Side-chain recognition between a minibinder and a Bacillales Aha1-like protein

The surface covered by the binder consisted mostly of loops, set around a hydrophobic helical patch and a few strand residues, with many acidic side chains among them. It belonged to the Activator of Hsp90 ATPase homologue 1/2-like C-terminal domain-containing protein from Bacillales.

Target sequence: MKKPTFVYPIYIATTPEKLWEALTSGEVTKKYHFGCQVQSDWQEGSIVKYLLEDGRITDHGNVLKCEPLHLLSFTWNMTGDETPREHPTRVTFVLQPMDDSTVKLTLKHEDLVETDFVYDDNTFEGLNNGWPAILSNLKSLLETGRTLPPISVDWDN

The 63-residue minibinder met this surface with an N-terminal loop and two helices.

Starting sequence: PVVIGPFFMSGSYLRFLQERIKEIEESGDTSEAAQAELAEARRKADNMLKFYREMQAVMRAAQ

In silico complex, binder last:
Amino acid sequence: MKKPTFVYPIYIATTPEKLWEALTSGEVTKKYHFGCQVQSDWQEGSIVKYLLEDGRITDHGNVLKCEPLHLLSFTWNMTGDETPREHPTRVTFVLQPMDDSTVKLTLKHEDLVETDFVYDDNTFEGLNNGWPAILSNLKSLLETGRTLPPISVDWDN
Amino acid sequence: PVVIGPFFMSGSYLRFLQERIKEIEESGDTSEAAQAELAEARRKADNMLKFYREMQAVMRAAQ
Repeated sequence: MKKPTFVYPIYIATTPEKLWEALTSGEVTKKYHFGCQVQSDWQEGSIVKYLLEDGRITDHGNVLKCEPLHLLSFTWNMTGDETPREHPTRVTFVLQPMDDSTVKLTLKHEDLVETDFVYDDNTFEGLNNGWPAILSNLKSLLETGRTLPPISVDWDN
Repeated sequence: PVVIGPFFMSGSYLRFLQERIKEIEESGDTSEAAQAELAEARRKADNMLKFYREMQAVMRAAQ
């Protein structure tokens, strides 16, 4: 039985160096990734953690492959996730320079299960809705210096 | 304004558990198997909700 995969390519007016920094530096991820700072030595097998401002771990995993400026892959475990899984899911970022000023970034999230996807026009739940929101903020940050305006969800209602 | 939190990436498993809990409760099934399933579903749902609420609180305080 083949497990679901989420694939989401975007094009960003940036350099591979700036994009790589945005994926690997907690100082940058905190700006576009829900306030979470990534922390890792970025060597194969190293621990990867995403941390909230108070130090709580939201997600963690291990580096599977790290090819600077080209490919970053690591396992993904969400804290508190009780979803039945045979093994951790896998996140892969592929960076492809298109020209001197544009990089294609492809996010792949593999070994998912059906409940990881939410098909509702009015929700941000599910990996299929969360990743585009994160990546849209990343694109805005790299192209303009600013993320998108915050979107009101459960906290205001 | 709100920051979309990491819990939206968790998908719909929590809702599945909540629906299953409701289904068992409304069925009136008192069998040992049904009650064991109910207890486990409640434990999982409570654990997921605890982490989601804690993370939401941290994100609200950071705004």

All structures and effects described here were computed predictions, untested by experiment. Each mutant was built on and compared with the best design so far, called the template.

The first mutant combined V2Y, E54Q and M59F. V2 in the loop grazed target V153, while in the second helix E54 formed a salt bridge with target R56 and M59 rested on target L52. The set was predicted to be damaging. Y2 gained a backbone hydrogen bond to target V153 and F59 moved to target F34, but neutral Q54 lost the salt bridge, which may have outweighed those gains.

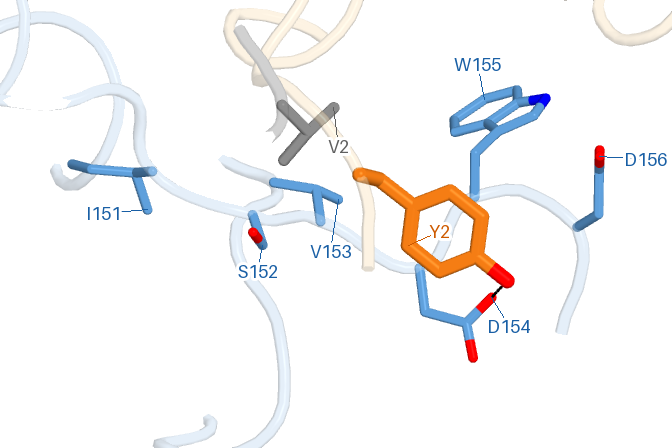
V2Y beside target V153 and W155, with the old side chain gray, the new one orange and target residues blue. In every panel, a dashed line is a polar contact in that particular model; only those that persist from model to model count as bonds in the text.

I4W enlarged a loop residue that lay against target F34, F124, I151 and V153. It was predicted to be tolerated, with no gain, and the template stayed. Tryptophan kept target F34 and reached A133 but left the other partners, apparently an even exchange.

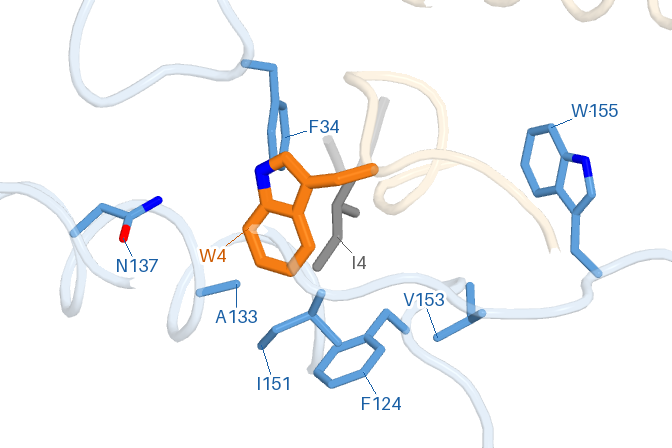
I4W with target F34, F124, A133 and I151.

R43V replaced a second-helix arginine that paired with target E82. The change was predicted to be damaging. Valine made no lasting contact, probably because it is short and uncharged, and it also suits helices less well.

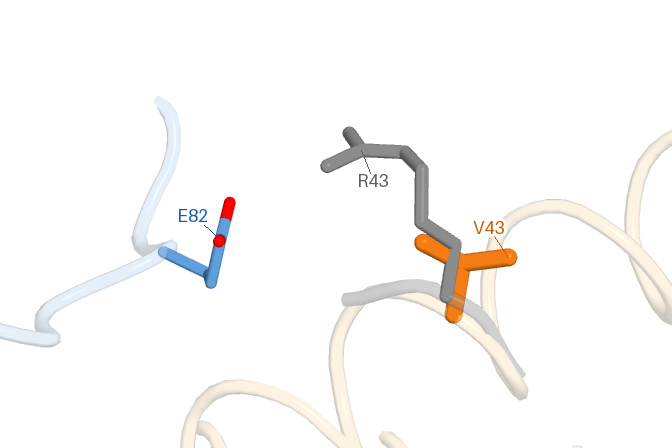
R43V with target E82.

P1K, S10N and Y52F were introduced together. Neither P1 nor Y52 had a steady partner, and S10, in the first helix, only brushed target M78, T115 and D116. Predicted to be advantageous, this mutant became the template. K1 lay against target S152 and V153, N10 hydrogen-bonded to target D59 and touched M78, and F52 met target W155, although the binder's R43 lost its salt bridge. A longer polar group or a more hydrophobic ring could have helped, but their contributions were not separated.

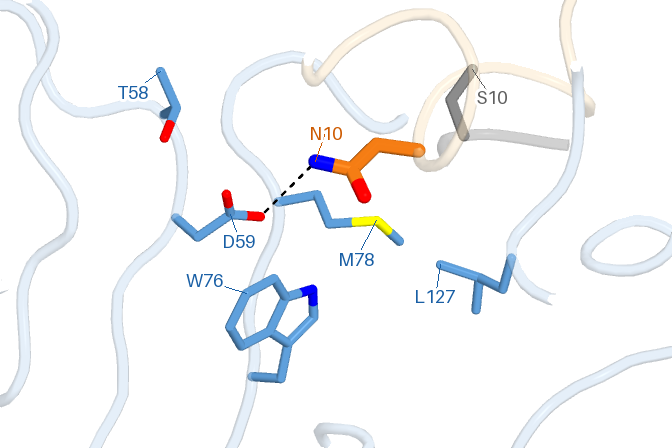
S10N with target D59, W76 and M78.

K1G, N10A and F52Y altered those same residues, which touched target V153, D59 and W155 respectively. This combination was predicted to be damaging. A10 made a backbone hydrogen bond to target G126, but G1 scarcely reached the target and Y52 lost hold of it. Tyrosine had also been disengaged at the start, suggesting that its hydroxyl fitted poorly here.

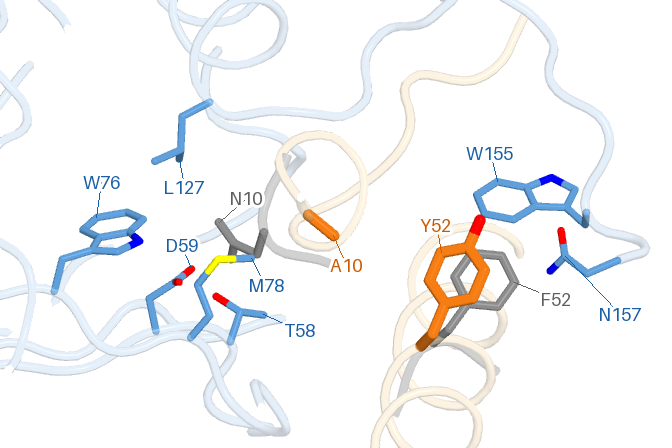
N10A and F52Y with target D59, M78 and W155.

I4F replaced the isoleucine nestled among target F34, F124, I151 and V153. Its predicted effect was neutral, and it was not retained. The ring exchanged target V153 for A133 and preserved a backbone hydrogen bond to target I151, so the site seemed to accept bulk without rewarding it.

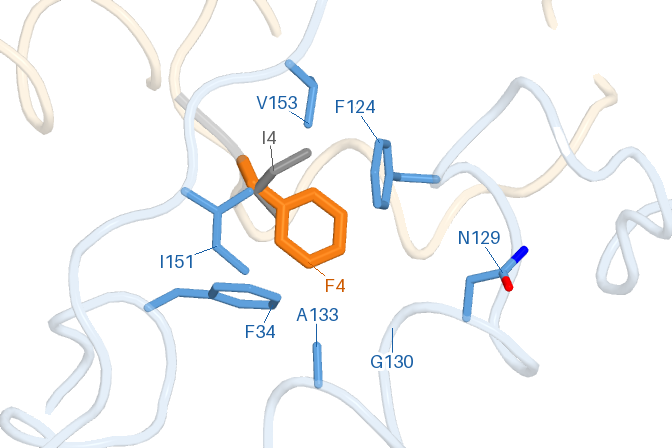
I4F with target F34, F124, A133 and I151.

I4L changed that isoleucine again, alongside F51L and E54Q in the second helix, where F51 covered target T79 and G80 and E54 paired with target R56. The mutant was predicted to be severely damaging. It could not be placed reliably on the target, so no contacts were available to distinguish altered packing from lost charge.

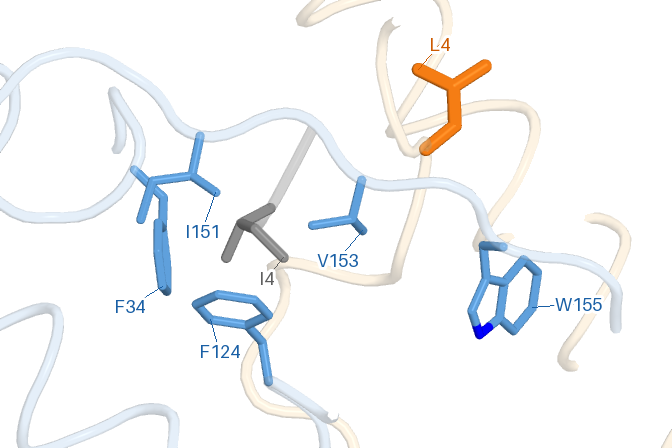
I4L, overlaid on the template's pose, with target F34, F124 and I151.

I4M, at the same hydrophobic site, came with R15Y and Q18L in the first helix. R15 had formed a salt bridge with target E125, and Q18 a hydrogen bond with target N157. These mutations were predicted to be strongly damaging. The binder shifted, M4 retained only target F124, Y15 hydrogen-bonded to target E125 and L18 had no partner. The binder's V2 also lost its backbone bond to target V153, suggesting a loosened loop.

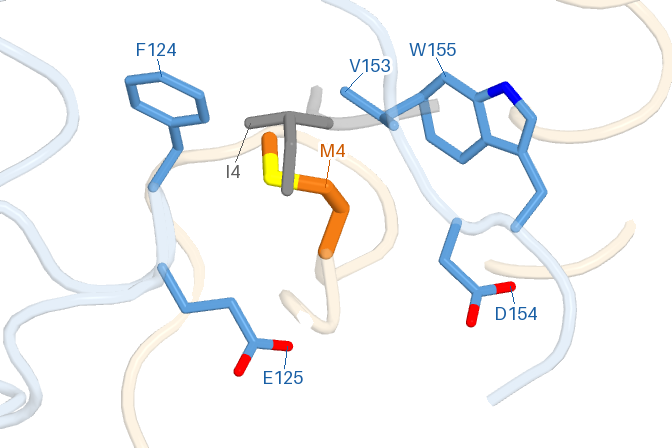
I4M with target F124, V153 and W155, the template overlaid on the mutant's pose.

Another mutant carried F8I, N47D and E54R. In the first helix F8 lay against target E125, V153 and W155, while in the second N47 hydrogen-bonded to target E82 and E54 paired with target R56. The result was predicted to be highly damaging, and no dependable binding geometry emerged. Repulsion was a plausible cause, since D47 and R54 each matched the charge of the former partner, as was loss of the aromatic ring.

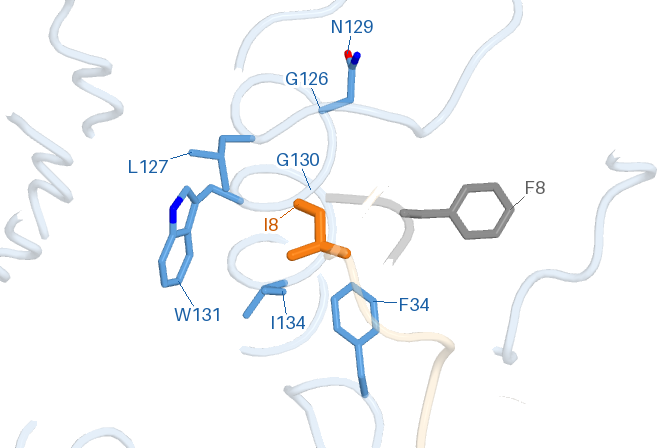
F8I, overlaid on the template's pose, with target F34, G126 and G130.

N10Y, F52L and A62I changed residues that touched target D59 and M78, target W155 and, faintly, target E53. Together they were predicted to be severely damaging. Y10 kept both partners and added a hydrogen bond to the backbone of target T58, but the binder's L52 disengaged and I62 made only glancing contact. Binder I4 and P6 both left target F34, so accommodating the tyrosine may have disturbed more valuable packing.

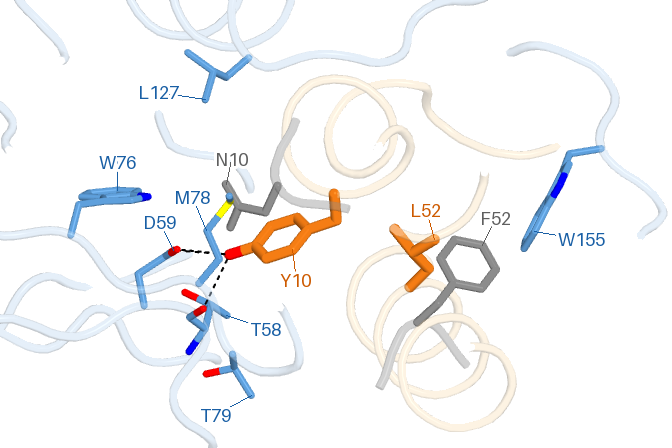
N10Y and F52L with target T58, D59, M78 and W155.

L14P and E54R replaced a first-helix leucine resting on target W155 and the glutamate paired with target R56. The pair was predicted to be very damaging, leaving the binder's position uncertain. Proline may have broken the helix, and arginine may have repelled target R56.

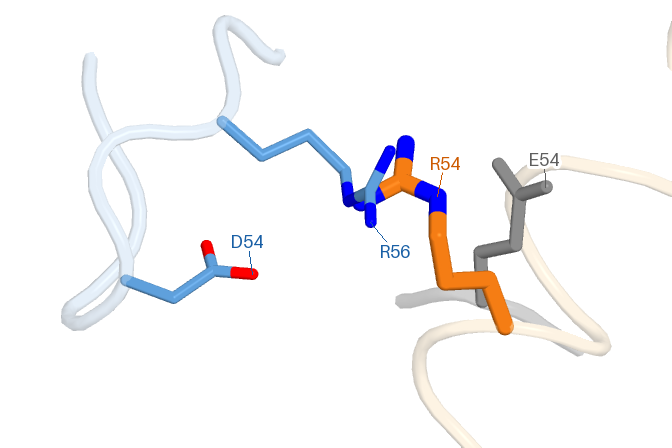
E54R, overlaid on the template's pose, with target D54 and R56.

E54R was then combined with S12N and R43K. Besides the E54 salt bridge, the template had a hydrogen bond from S12 to the backbone of target T115, and R43 grazed target E82. This mutant was also predicted to be severely damaging and gave no trustworthy complex. The recurring charge reversal was the likeliest cause, though it was never examined alone.

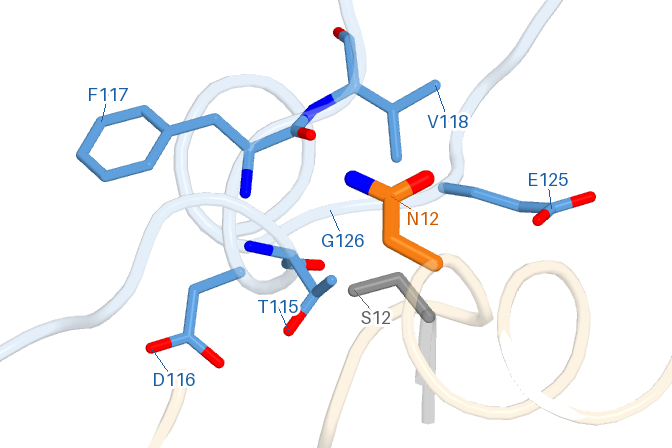
S12N, overlaid on the template's pose, with target T115, V118 and E125.

K44H and F51S altered second-helix residues lying against target E82 and against target T79 and G80. The prediction was that they were strongly damaging. H44 held target E82 and added a hydrogen bond, whereas S51 hardly reached its partners, and binder F8 and M9 lost packing on target W155 and F34. Serine may have offered too little nonpolar surface to seat the helix.

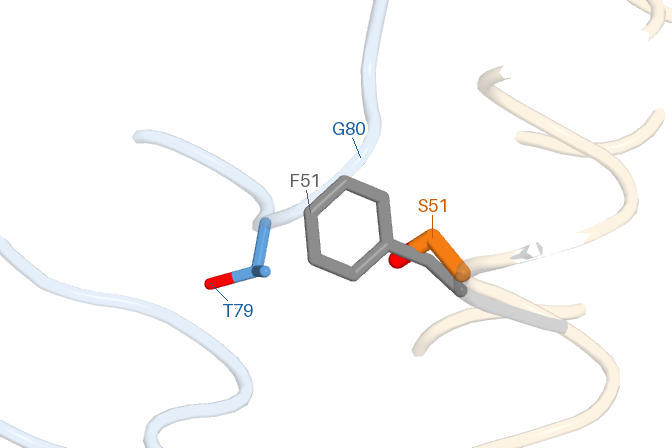
F51S with target T79 and G80.

N47M removed the amide that hydrogen-bonded to target E82. On its own it was predicted to be damaging. Methionine merely skimmed the glutamate, presumably because its side chain has no hydrogen-bond donor for a carboxylate.

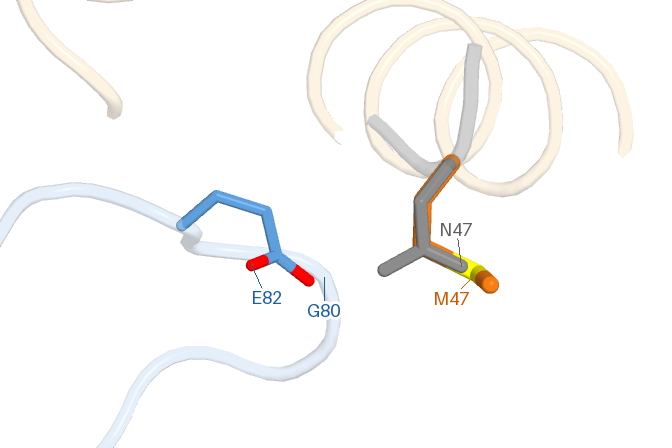
N47M with target G80 and E82.

F51T put a small branched residue in place of the ring over target T79 and G80. It was predicted to be advantageous and entered the template. Threonine kept both contacts, and binder M55 now also reached target T79. Its methyl group probably supplied packing that serine lacked, while its modest size let the helix settle. Binder N10 lost its bond to target D59, which therefore seemed dispensable.

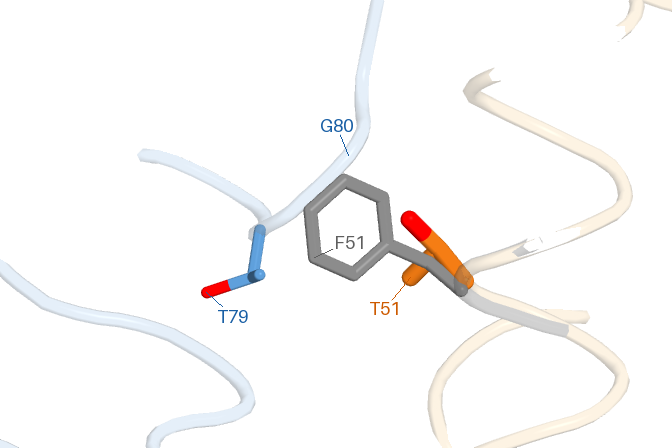
F51T with target T79 and G80.

P6Y, R15N and E54D changed the proline lying on target F34 and T58 and the residues paired with target E125 and R56. The mutant was predicted to be damaging. Y6 kept only target T58, N15 lost contact and the binder's D54 only grazed target R56. Aspartate preserved the charge but apparently lacked the reach, although any of the three mutations could have contributed.

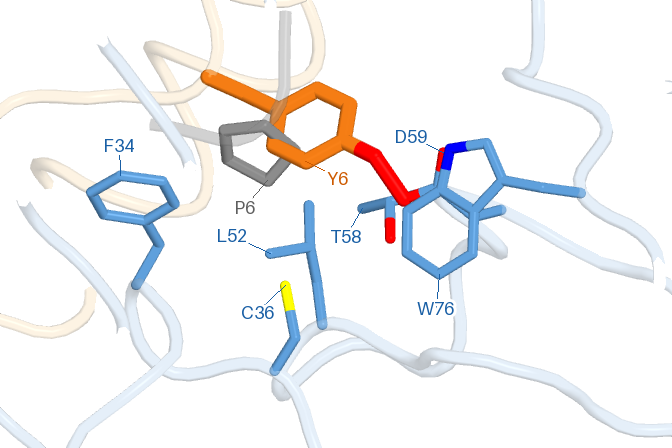
P6Y with target F34, C36 and T58.

V3L, S12G and F16Y followed. V3 lightly touched target P150 to S152, S12 hydrogen-bonded to the backbone of target T115, and F16 had no steady partner. The combination was predicted to be advantageous and was carried forward. L3 remained peripheral and G12 gave up the hydrogen bonds, but Y16 leaned on target T115, and binder R15 gained packing and a salt bridge to target D120. Removing the serine side chain may have let the first helix sit closer.

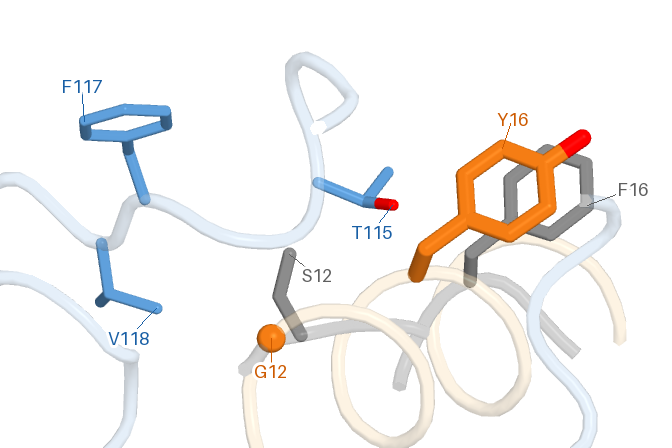
S12G and F16Y with target T115, F117 and V118.

I4V and G11M trimmed the isoleucine among target F34, F124, I151 and V153 and extended a first-helix glycine that brushed target E125 and G126. This pair, predicted to be advantageous, became the template. V4 kept all the isoleucine's partners, while M11 lay against target E125 and W155, the latter relinquished by binder F7 and L14. Methionine probably filled unused space, though the smaller valine may also have helped.

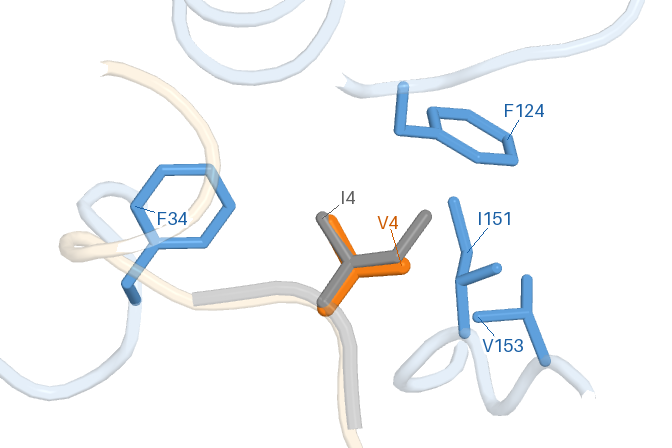
I4V with target F34, F124, I151 and V153.

G12S and T51F restored two earlier residues and were joined by N47H. G12 had grazed target T115 and V118, N47 had bonded to target E82, and T51 had covered target T79 and G80. The mutant was predicted to be severely damaging. Yet S12 regained a hydrogen bond to target T115, H47 still bonded to target E82 and F51 kept its packing. Binder N10 lost a bond to the backbone of target T79, but the contacts did not explain so large an effect.

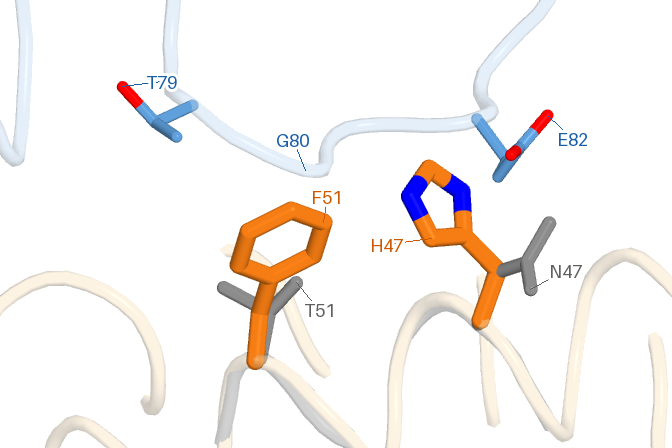
T51F and N47H with target T79, G80 and E82.

The best design overall carried P1K, V3L, I4V, S10N, G11M, S12G, F16Y, F51T and Y52F. It was predicted to be far better than the start, with a confidently modelled interface.

Final sequence: KVLVGPFFMNMGYLRYLQERIKEIEESGDTSEAAQAELAEARRKADNMLKTFREMQAVMRAAQ

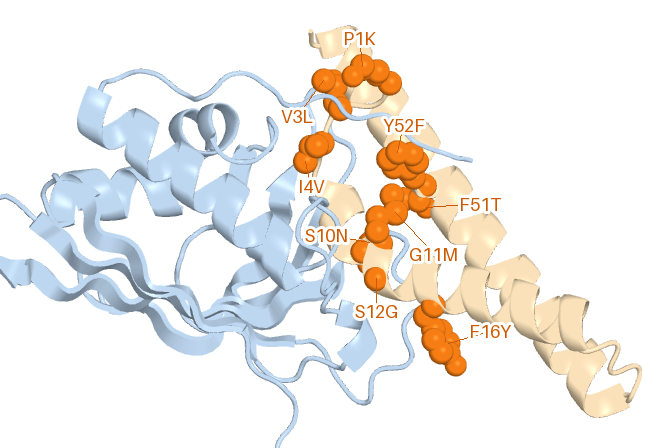
The final complex, with the target pale blue, the binder pale orange and side chains that differ from the start as orange spheres.

The predictions favored a binder with a hydrophobic N-terminal anchor. The backbone at positions 2 and 4 bonded to target V153 and I151, V4 and P6 covered target F34, and M9 lay on the target's helical patch. Aromatic residues at position 4 brought no gain. F8, M11 and F52 gathered around target W155. The favored combinations also had lysine at 1, asparagine at 10, glycine at 12 and tyrosine at 16, but only compact threonine at 51, over target T79 and G80, was advantageous as an isolated mutation.

Around this anchor, the predictions favored complementary polar side chains of sufficient reach: R15 for target E125, N47 for target E82 and E54 for target R56. They argued against valine at 43 and methionine at 47. With less certainty, because the mutations came in groups, they also argued against neutralizing, shortening or reversing the charge of E54, removing the rings at 8 and 52, placing serine at 51, and introducing proline within the first helix.